An arginine on a helix of the target, a MobA/VirD2-like nuclease domain-containing protein from Halalkalicoccus, sits among other arginines and pairs with aspartates of the starting nanobody. All structures and changes in binding described here are computer predictions, untested at the bench.

Target: MHGDARDTIYKTDYADDAGTEKLTNYLQHDQQAIRDRTGRPMSKKEIEQFNEKAAGKRNRHIIISPRDHGERSDEDLDRATRRYMRDMTEERPTADYVYSVHDDKENGRDVHIAMTANDKTDLAMYPDDIERERKRAHETYLEYGRDRTRENEQELQQEQQNERTRGHGRGR

Starting nanobody: QVQLQESGGGLVQAGGSLRLSCAASGNTSSIYFMGWYRQAPGKEREFVAGIDDVGTSYADSVKGRFTISRDNAKNTVYLQMNSLKPEDTAVYYCAAFKISTAEQYWGQGTQVTVSS

Backbone model:
Amino acid sequence: MHGDARDTIYKTDYADDAGTEKLTNYLQHDQQAIRDRTGRPMSKKEIEQFNEKAAGKRNRHIIISPRDHGERSDEDLDRATRRYMRDMTEERPTADYVYSVHDDKENGRDVHIAMTANDKTDLAMYPDDIERERKRAHETYLEYGRDRTRENEQELQQEQQNERTRGHGRGR
Amino acid sequence: QVQLQESGGGLVQAGGSLRLSCAASGNTSSIYFMGWYRQAPGKEREFVAGIDDVGTSYADSVKGRFTISRDNAKNTVYLQMNSLKPEDTAVYYCAAFKISTAEQYWGQGTQVTVSS
């Protein structure tokens, strides 16, 4: 197991000077949706509302570059991100976040997360917290995302095929 | 195509409780998220609570007061709303999202009014 945890890059810092548009503008990347905690692509108005909530606050930006960049779909990364952030914010009750998956040719795929909170202590991360979260993110992205997305795709394809071939109008 | 039917709204005094229900029907097989949003008059729609394939989520303003649950056999989610405040007055909308198509389905809404 030595070396596996160091395959995951976890970078975070406070996102000072958040004009609200500046915070989510960092998340925007060609073709990539900004998604809320439910995994849903956010509308322009919803992005504006998040930026308004974040305005004038000390916010946090997190970048996670998980192991196996090229082997994972966007759906793998979306699912793993939602699970990771649910666990990460369990004890941060005023925290809210949005995220996007970036396709960075130099570093492969990574996930960018913007966090805001009404109580700024819900955004605090000290060096020991950051290392703990890197390891937890590593385990979550390694275990949770890769296999489930492939299974879900196979199940969806089978359901679509079944619906097409199950037509009860075969002279029935 | 998915149809969502909300029920359980009404008028209640502050401090009271209500339970909302939302039943999904139609092609429900790839729904990964079901949950509740609300919209007060003159305000934007906001997230309240949801269940997806990784767990539950709550807006800060309702955490500790509202509880979402799901009956998978009935494709139904419930929102137990306790300790209601006048600020909770809104139309509550059920929502369901599908995984691969990013399709979003919304109910017609049910009115919740909390009097002081």
């Amino acid at each position: 197991m030595h070396g596996d945890a160091r395959d995951t890059i976890y970078k975070t810092d406070y996102a000072d000077d958040a004009g609200t548009e500046k915070l989510t503008n960092y998340l925007q990347h060609d073709q990539q949706a900004i998604r809320d905690r439910t995994g849903r692509p956010m509308s322009k108005k919803e992005i504006e509302q998040f930026n308004e909530k974040a305005a004038g606050k000390r916010n946090r930006h997190i970048i996670i570059s998980p192991r196996d960049h090229g082997e994972r779909s966007d759906e793998d990364l979306d699912r793993a991100t939602r699970r990771y952030m649910r666990d990460m914010t369990e004890e941060r009750p005023t925290a809210d976040y949005v995220y996007s998956v970036h396709d960075d040719k130099e570093n492969g795929r990574d996930v960018h997360i913007a966090m805001t909170a009404n109580d700024k202590t819900d955004l605090a991360m000290y060096p020991d917290d950051i290392e703990r979260e890197r390891k937890r993110a590593h385990e979550t992205y390694l275990e949770y995302g890769r296999d489930r997305t492939r299974e879900n795709e196979q199940e969806l394809q089978q359901e679509q095929q079944n619906e097409r071939t199950r037509g009860h109008g075969r002279g029935r | 195509q998915v149809q969502l039917q909300e029920s359980g709204g009404g008028l209640v005094q502050a401090g009271g409780s209500l339970r909302l229900s939302c039943a999904a029907s139609g092609n429900t097989s790839s729904i990964y998220f079901m949950g509740w949003y609300r919209q007060a008059p003159g305000k934007e729609r906001e997230f309240v609570a949801g269940i997806d394939d990784v767990g539950t989520s709550y807006a800060d303003s309702v955490k500790g007061r509202f509880t979402i649950s799901r009956d998978n056999a009935k494709n139904t989610v419930y929102l137990q709303m306790n300790s209601l405040k006048p600020e909770d007055t809104a139309v509550y909308y059920c929502a369901a999202f599908k995984i691969s198509t990013a399709e979003q389905y919304w109910g017609q809404g049910t009115q919740v009014t909390v009097s002081s």

That arginine is Arg82, with each chain numbered sequentially rather than by an antibody scheme. Replacements are always in the nanobody, whose binding loops are CDR1 to CDR3. Each variant is compared with its parent, the best design so far, and succeeds it only by ranking higher.

In CDR1, Tyr32 hydrogen-bonds to the target's Thr38 backbone and rests against Arg82. What does p.Tyr32Asn do?

The variant ranks far lower, with no reliable binding mode predicted. In this parent, the shorter asparagine probably cannot bridge the target's loop and helix as tyrosine does.

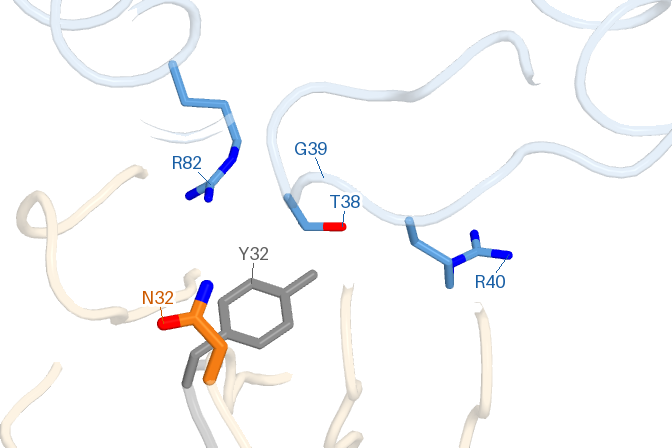
The p.Tyr32Asn replacement, old side chain gray and new orange, with target Thr38, Gly39, Arg40 and Arg82 in blue. These views use one predicted model apiece and draw its polar contacts as dashes; some don't hold up in repeat predictions, and the text doesn't count them.

How does p.Tyr32Glu fare, putting an acid in place of that same ring beside target Arg82?

It scores far below the parent and cannot be placed with confidence. An opposite charge near arginine is apparently no substitute for the ring's contacts.

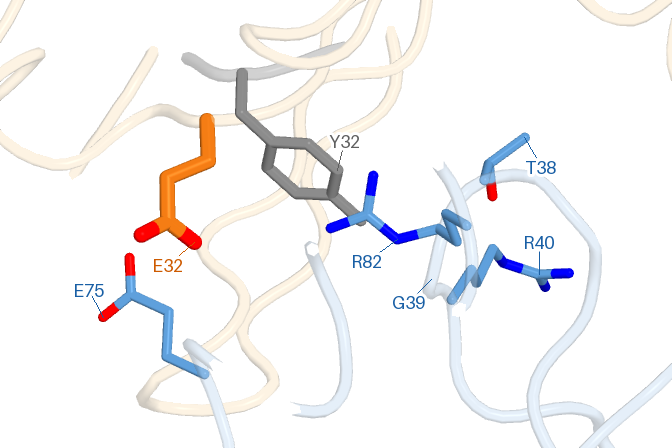
The p.Tyr32Glu replacement with target Thr38, Arg40, Glu75 and Arg82.

CDR2's Asp53 forms a salt bridge with target Arg82 and lies against Arg79, while CDR1's Ser29 and Ser30 make no consistent contact. What follows from p.Ser29Asp/p.Ser30Phe/p.Asp53Leu?

The combination ranks much lower, and its docking is uncertain. Losing the salt bridge is a plausible cause, though the serine replacements may contribute.

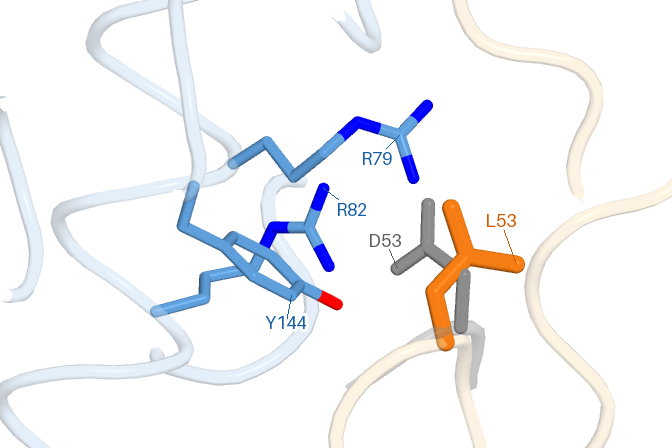
The p.Asp53Leu replacement overlaid on the parent's pose, with target Arg79, Arg82 and Tyr144.

CDR2's Ser57 grazes target Arg37 and Arg86; in CDR3, Ser100 grazes target Glu75 and Ala102 has no steady partner. What about p.Ser57Gln/p.Ser100His/p.Ala102Ser?

This variant ranks higher and becomes the parent. Gln57 lies against both arginines and hydrogen-bonds to the Arg37 backbone, His100 hydrogen-bonds to Glu75, and Ser102 brushes target Arg35 and Pro41. Framework Glu44 also gains a hydrogen bond to target Gln49. Longer side chains may close gaps, but no single replacement can take the credit.

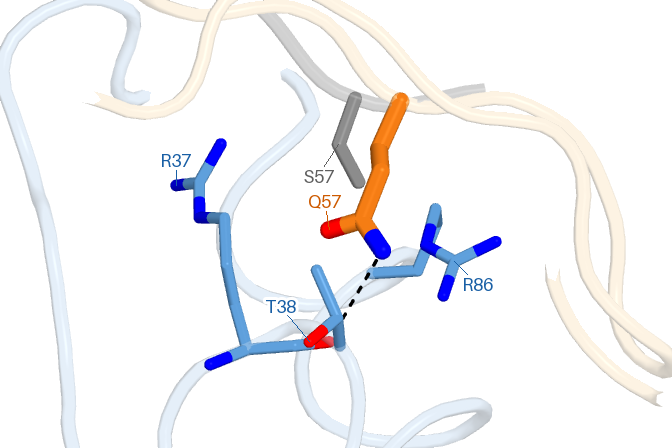
The p.Ser57Gln replacement with target Arg37, Thr38 and Arg86.

Tyr32 and its neighbor Phe33 both meet target Thr38, and Asp53 pairs with Arg82. Where does p.Tyr32Phe/p.Phe33Met/p.Asp53Glu land?

It scores far below the parent, without a dependable predicted complex. A missing hydroxyl, a missing ring or a longer acid could each disturb the fit.

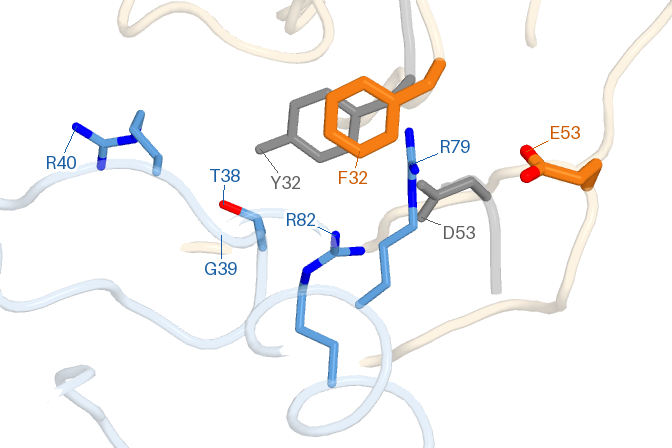
The p.Tyr32Phe/p.Asp53Glu replacements overlaid on the parent's pose, with target Thr38, Arg79 and Arg82.

In CDR2, Asp52 forms salt bridges with target Arg82 and Arg86, and the Gly55 backbone hydrogen-bonds to Arg86. CDR3's Phe97 leans on target Arg40. What comes of p.Asp52Pro/p.Gly55Arg/p.Phe97Met?

The variant ranks lower and docks differently. Pro52 meets target Tyr126, Met97 meets Tyr126, Pro127 and Ile130, and Arg55 finds no stable partner. Removing an acid while adding a positive charge may turn CDR2 away from the arginine-rich helix.

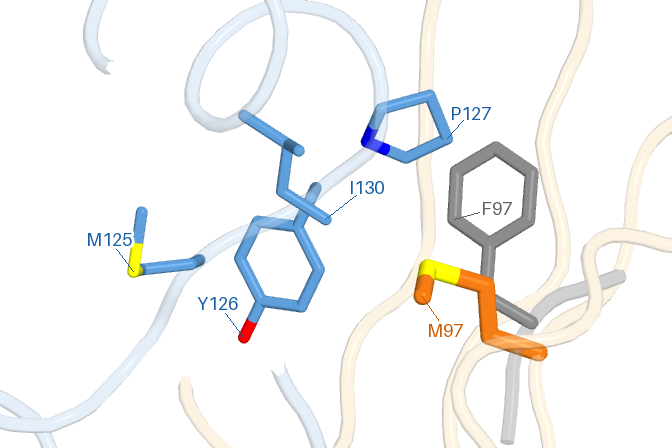
The p.Phe97Met replacement, with the parent overlaid on the new pose, near target Tyr126, Pro127 and Ile130.

Gln57 contacts target Arg37 and Arg86, His100 bonds to target Glu75, and CDR3's Gln104 lies against target Arg40. How does p.Gln57Thr/p.His100Ser/p.Gln104Leu compare?

It ranks far lower, and no clear arrangement emerges. Shorter reach at 57 and 100 or lost polarity at 104 might be responsible.

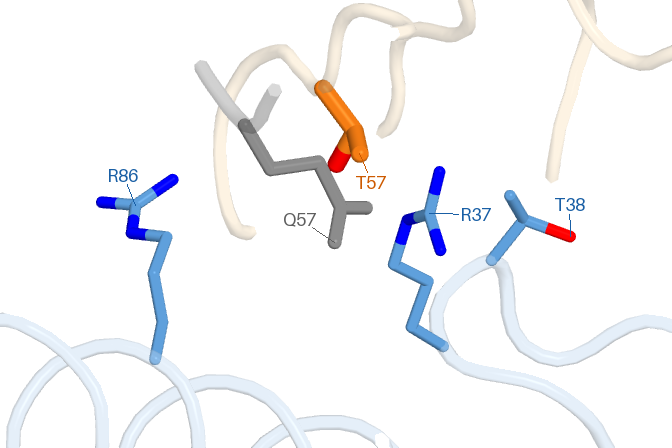
The p.Gln57Thr replacement with target Arg37, Thr38 and Arg86.

What happens when p.Asp53Phe alone exchanges the acid beside target Arg79 and Arg82 for an aromatic ring?

The result scores far below the parent, its placement unresolved. Rings can stack on arginine, but this spot seems to need the salt bridge or aspartate's small size.

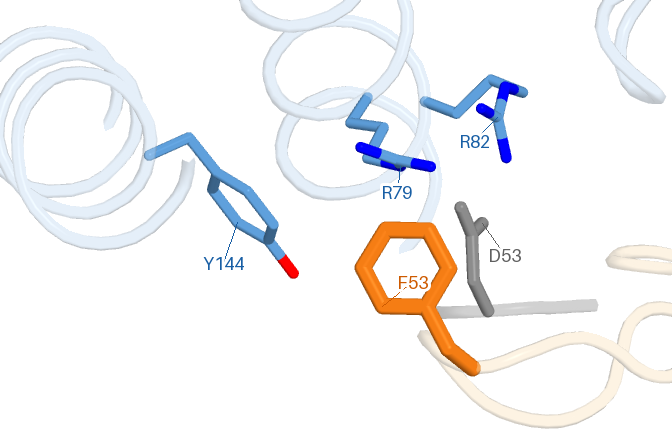
The p.Asp53Phe replacement overlaid on the parent's pose, with target Arg79, Arg82 and Tyr144.

Phe33 presses against target Thr38. What is the effect of p.Phe33Gln?

The variant ranks much lower and has no convincing docked position. A flexible, polar amide probably covers threonine's methyl group less well than a flat, nonpolar ring.

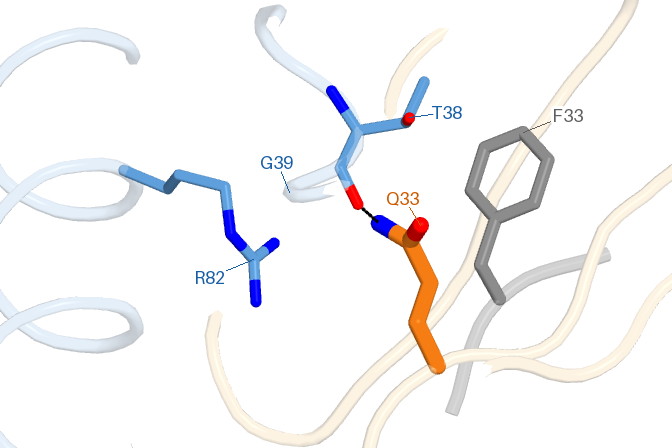
The p.Phe33Gln replacement with target Thr38, Gly39 and Arg82.

CDR3's Ile99 sits against target Glu75. How does p.Ile99Lys fare?

It scores above the parent and is carried forward. The contacts do not explain why, since Lys99 lies near the like charge of target Arg79. Longer-range attraction to Glu75 is one possibility.

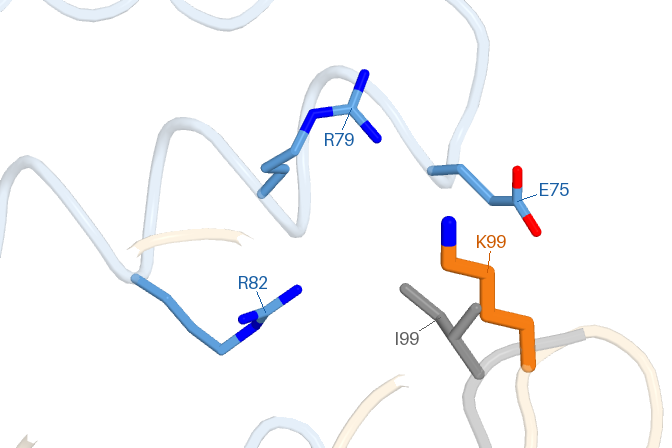
The p.Ile99Lys replacement with target Glu75, Arg79 and Arg82.

CDR2's Tyr58 hydrogen-bonds through its backbone to target Arg37. What does p.Tyr58Phe change?

The variant ranks about level with the parent, which stays. Phe58 only skims Arg37, and the hydroxyl appears dispensable.

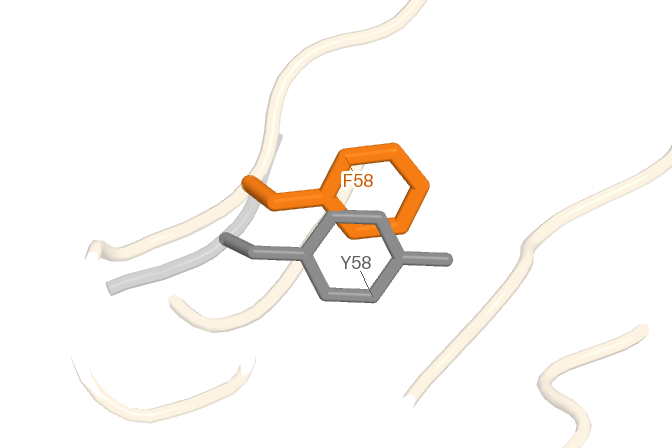
The p.Tyr58Phe replacement, with no target residue close enough to draw.

Gln57 now hydrogen-bonds to the backbone and side chain of target Arg37 and touches Arg86. Where does p.Gln57Leu stand?

It ranks higher and takes over as parent. Leu57 gives up those hydrogen bonds but nestles against target Arg37, Thr38 and Arg86. Arginine has a hydrocarbon stem beneath its charged tip, which likely suits leucine.

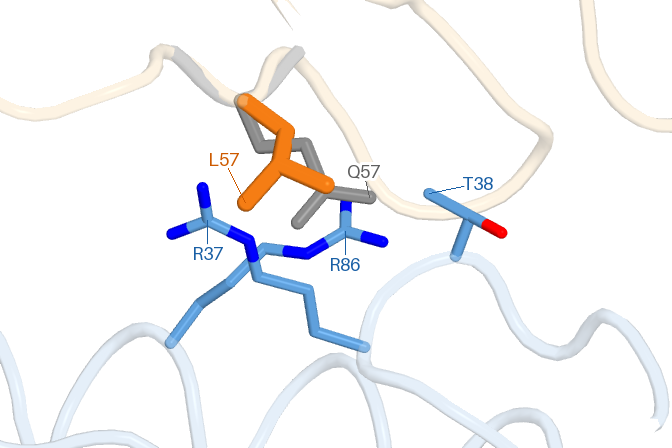
The p.Gln57Leu replacement with target Arg37, Thr38 and Arg86.

Here Tyr32 bonds to the target backbone at Thr38 and Gly39 and rests on Arg82, Tyr58 grazes target Arg37, and His100 bonds to target Glu75. What results from p.Tyr32Asn/p.Tyr58Phe/p.His100Ser?

The combination scores above the parent and is kept. The nanobody shifts: Asn32 only brushes Thr38 and Arg82, Phe58 has no steady contact, and Ser100 skims target Pro41. Lys99 trades packing against Glu75 for a salt bridge, and its backbone bonds to target Arg35. Meanwhile, framework Phe47 leaves Thr38 and Asp53 nears the like-charged Glu75. Since p.Tyr32Asn alone ranks far lower in the starting design, its effect seems to depend on context, perhaps on Lys99 supporting the shifted arrangement.

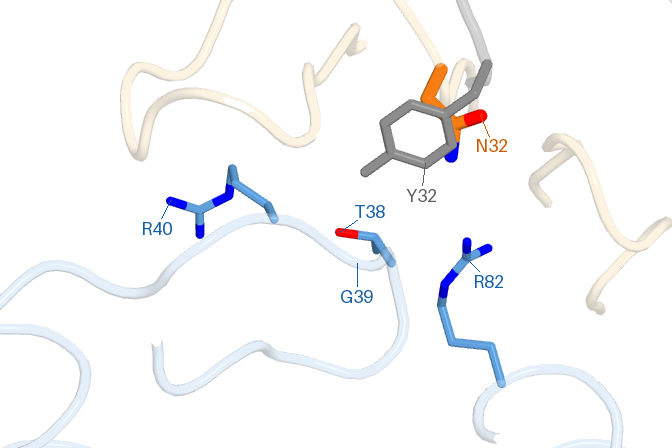
The p.Tyr32Asn replacement with target Thr38, Gly39, Arg40 and Arg82.

CDR3's Thr101 lightly touches target Arg40 and Pro41. What about p.Thr101Gln?

This variant ranks lower. Gln101 keeps only a glancing contact with Pro41, and Lys99 loses a salt bridge to target Asp78, suggesting an indirect cost through the loop's shape.

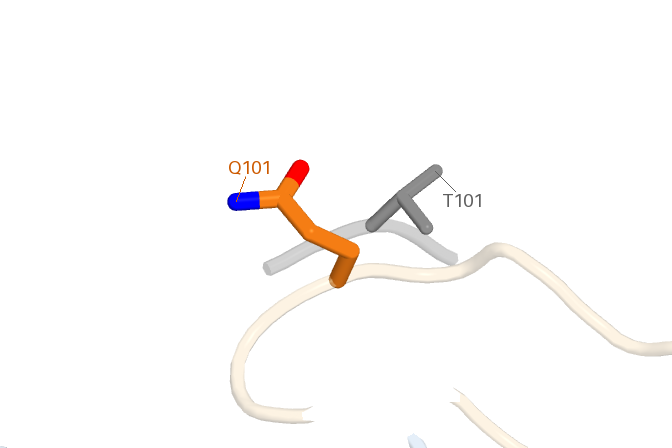
The p.Thr101Gln replacement, with the parent overlaid on the new pose and no target residue close enough to draw.

Asp53 still pairs with target Arg82, Phe97 covers target Thr38 and Arg40, and neighboring Lys98 grazes Arg40 and Pro41. How does p.Asp53Leu/p.Phe97Ile/p.Lys98Tyr compare?

It scores far below the parent, with no trustworthy binding mode. That fits the other losses of Asp53, although the CDR3 replacements may share the blame.

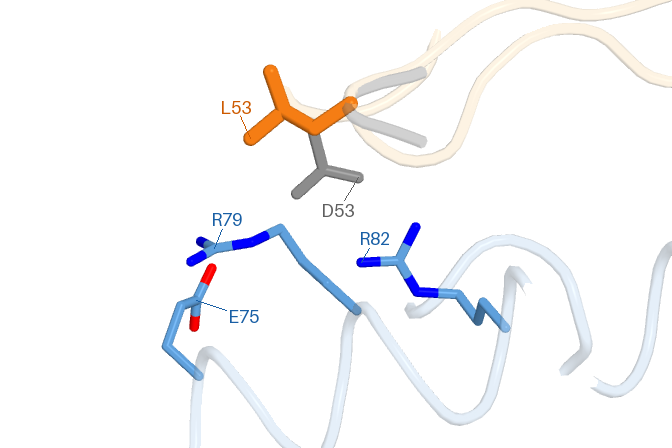
The p.Asp53Leu replacement overlaid on the parent's pose, with target Glu75, Arg79 and Arg82.

The best design overall carries p.Tyr32Asn/p.Ser57Leu/p.Tyr58Phe/p.Ile99Lys/p.Ala102Ser, with position 100 back to serine. It ranks far higher than the start, and its interface is confidently predicted.

Final nanobody: QVQLQESGGGLVQAGGSLRLSCAASGNTSSINFMGWYRQAPGKEREFVAGIDDVGTLFADSVKGRFTISRDNAKNTVYLQMNSLKPEDTAVYYCAAFKKSTSEQYWGQGTQVTVSS

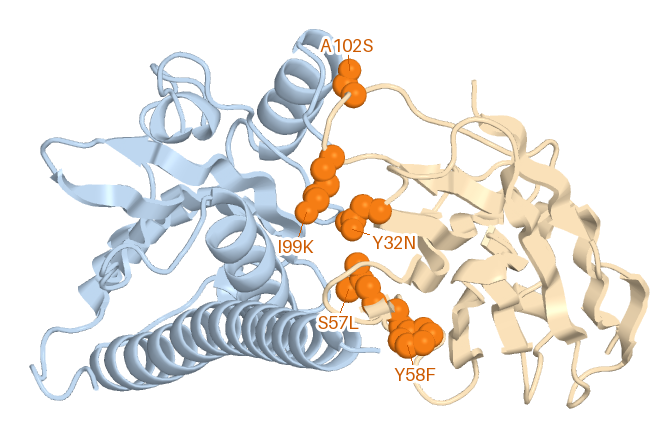
The final complex, target pale blue and nanobody pale orange, with side chains that differ from the start as orange spheres.

Against the target's arginine-rich helix, the predictions favor short acids at nanobody positions 52 and 53, a compact nonpolar Val54, and Gly55 offering its backbone to target Arg86. Against the target loop bearing Arg37, Thr38 and Arg40, they favor leucine at 57 and retain phenylalanines at 33, 47 and 97, with the clearest evidence among these rings for Phe33. Lysine at 99 suits target Glu75 and Asp78, while the nanobody's Lys63, Ser102 and Gln104 add polar contacts.

The predictions argue against hydrophobic residues at 53, glutamine at 33 or 101 and, more tentatively, making CDR2 more positive. They allow the removal of Tyr32 only in the setting of other replacements and a shifted interface.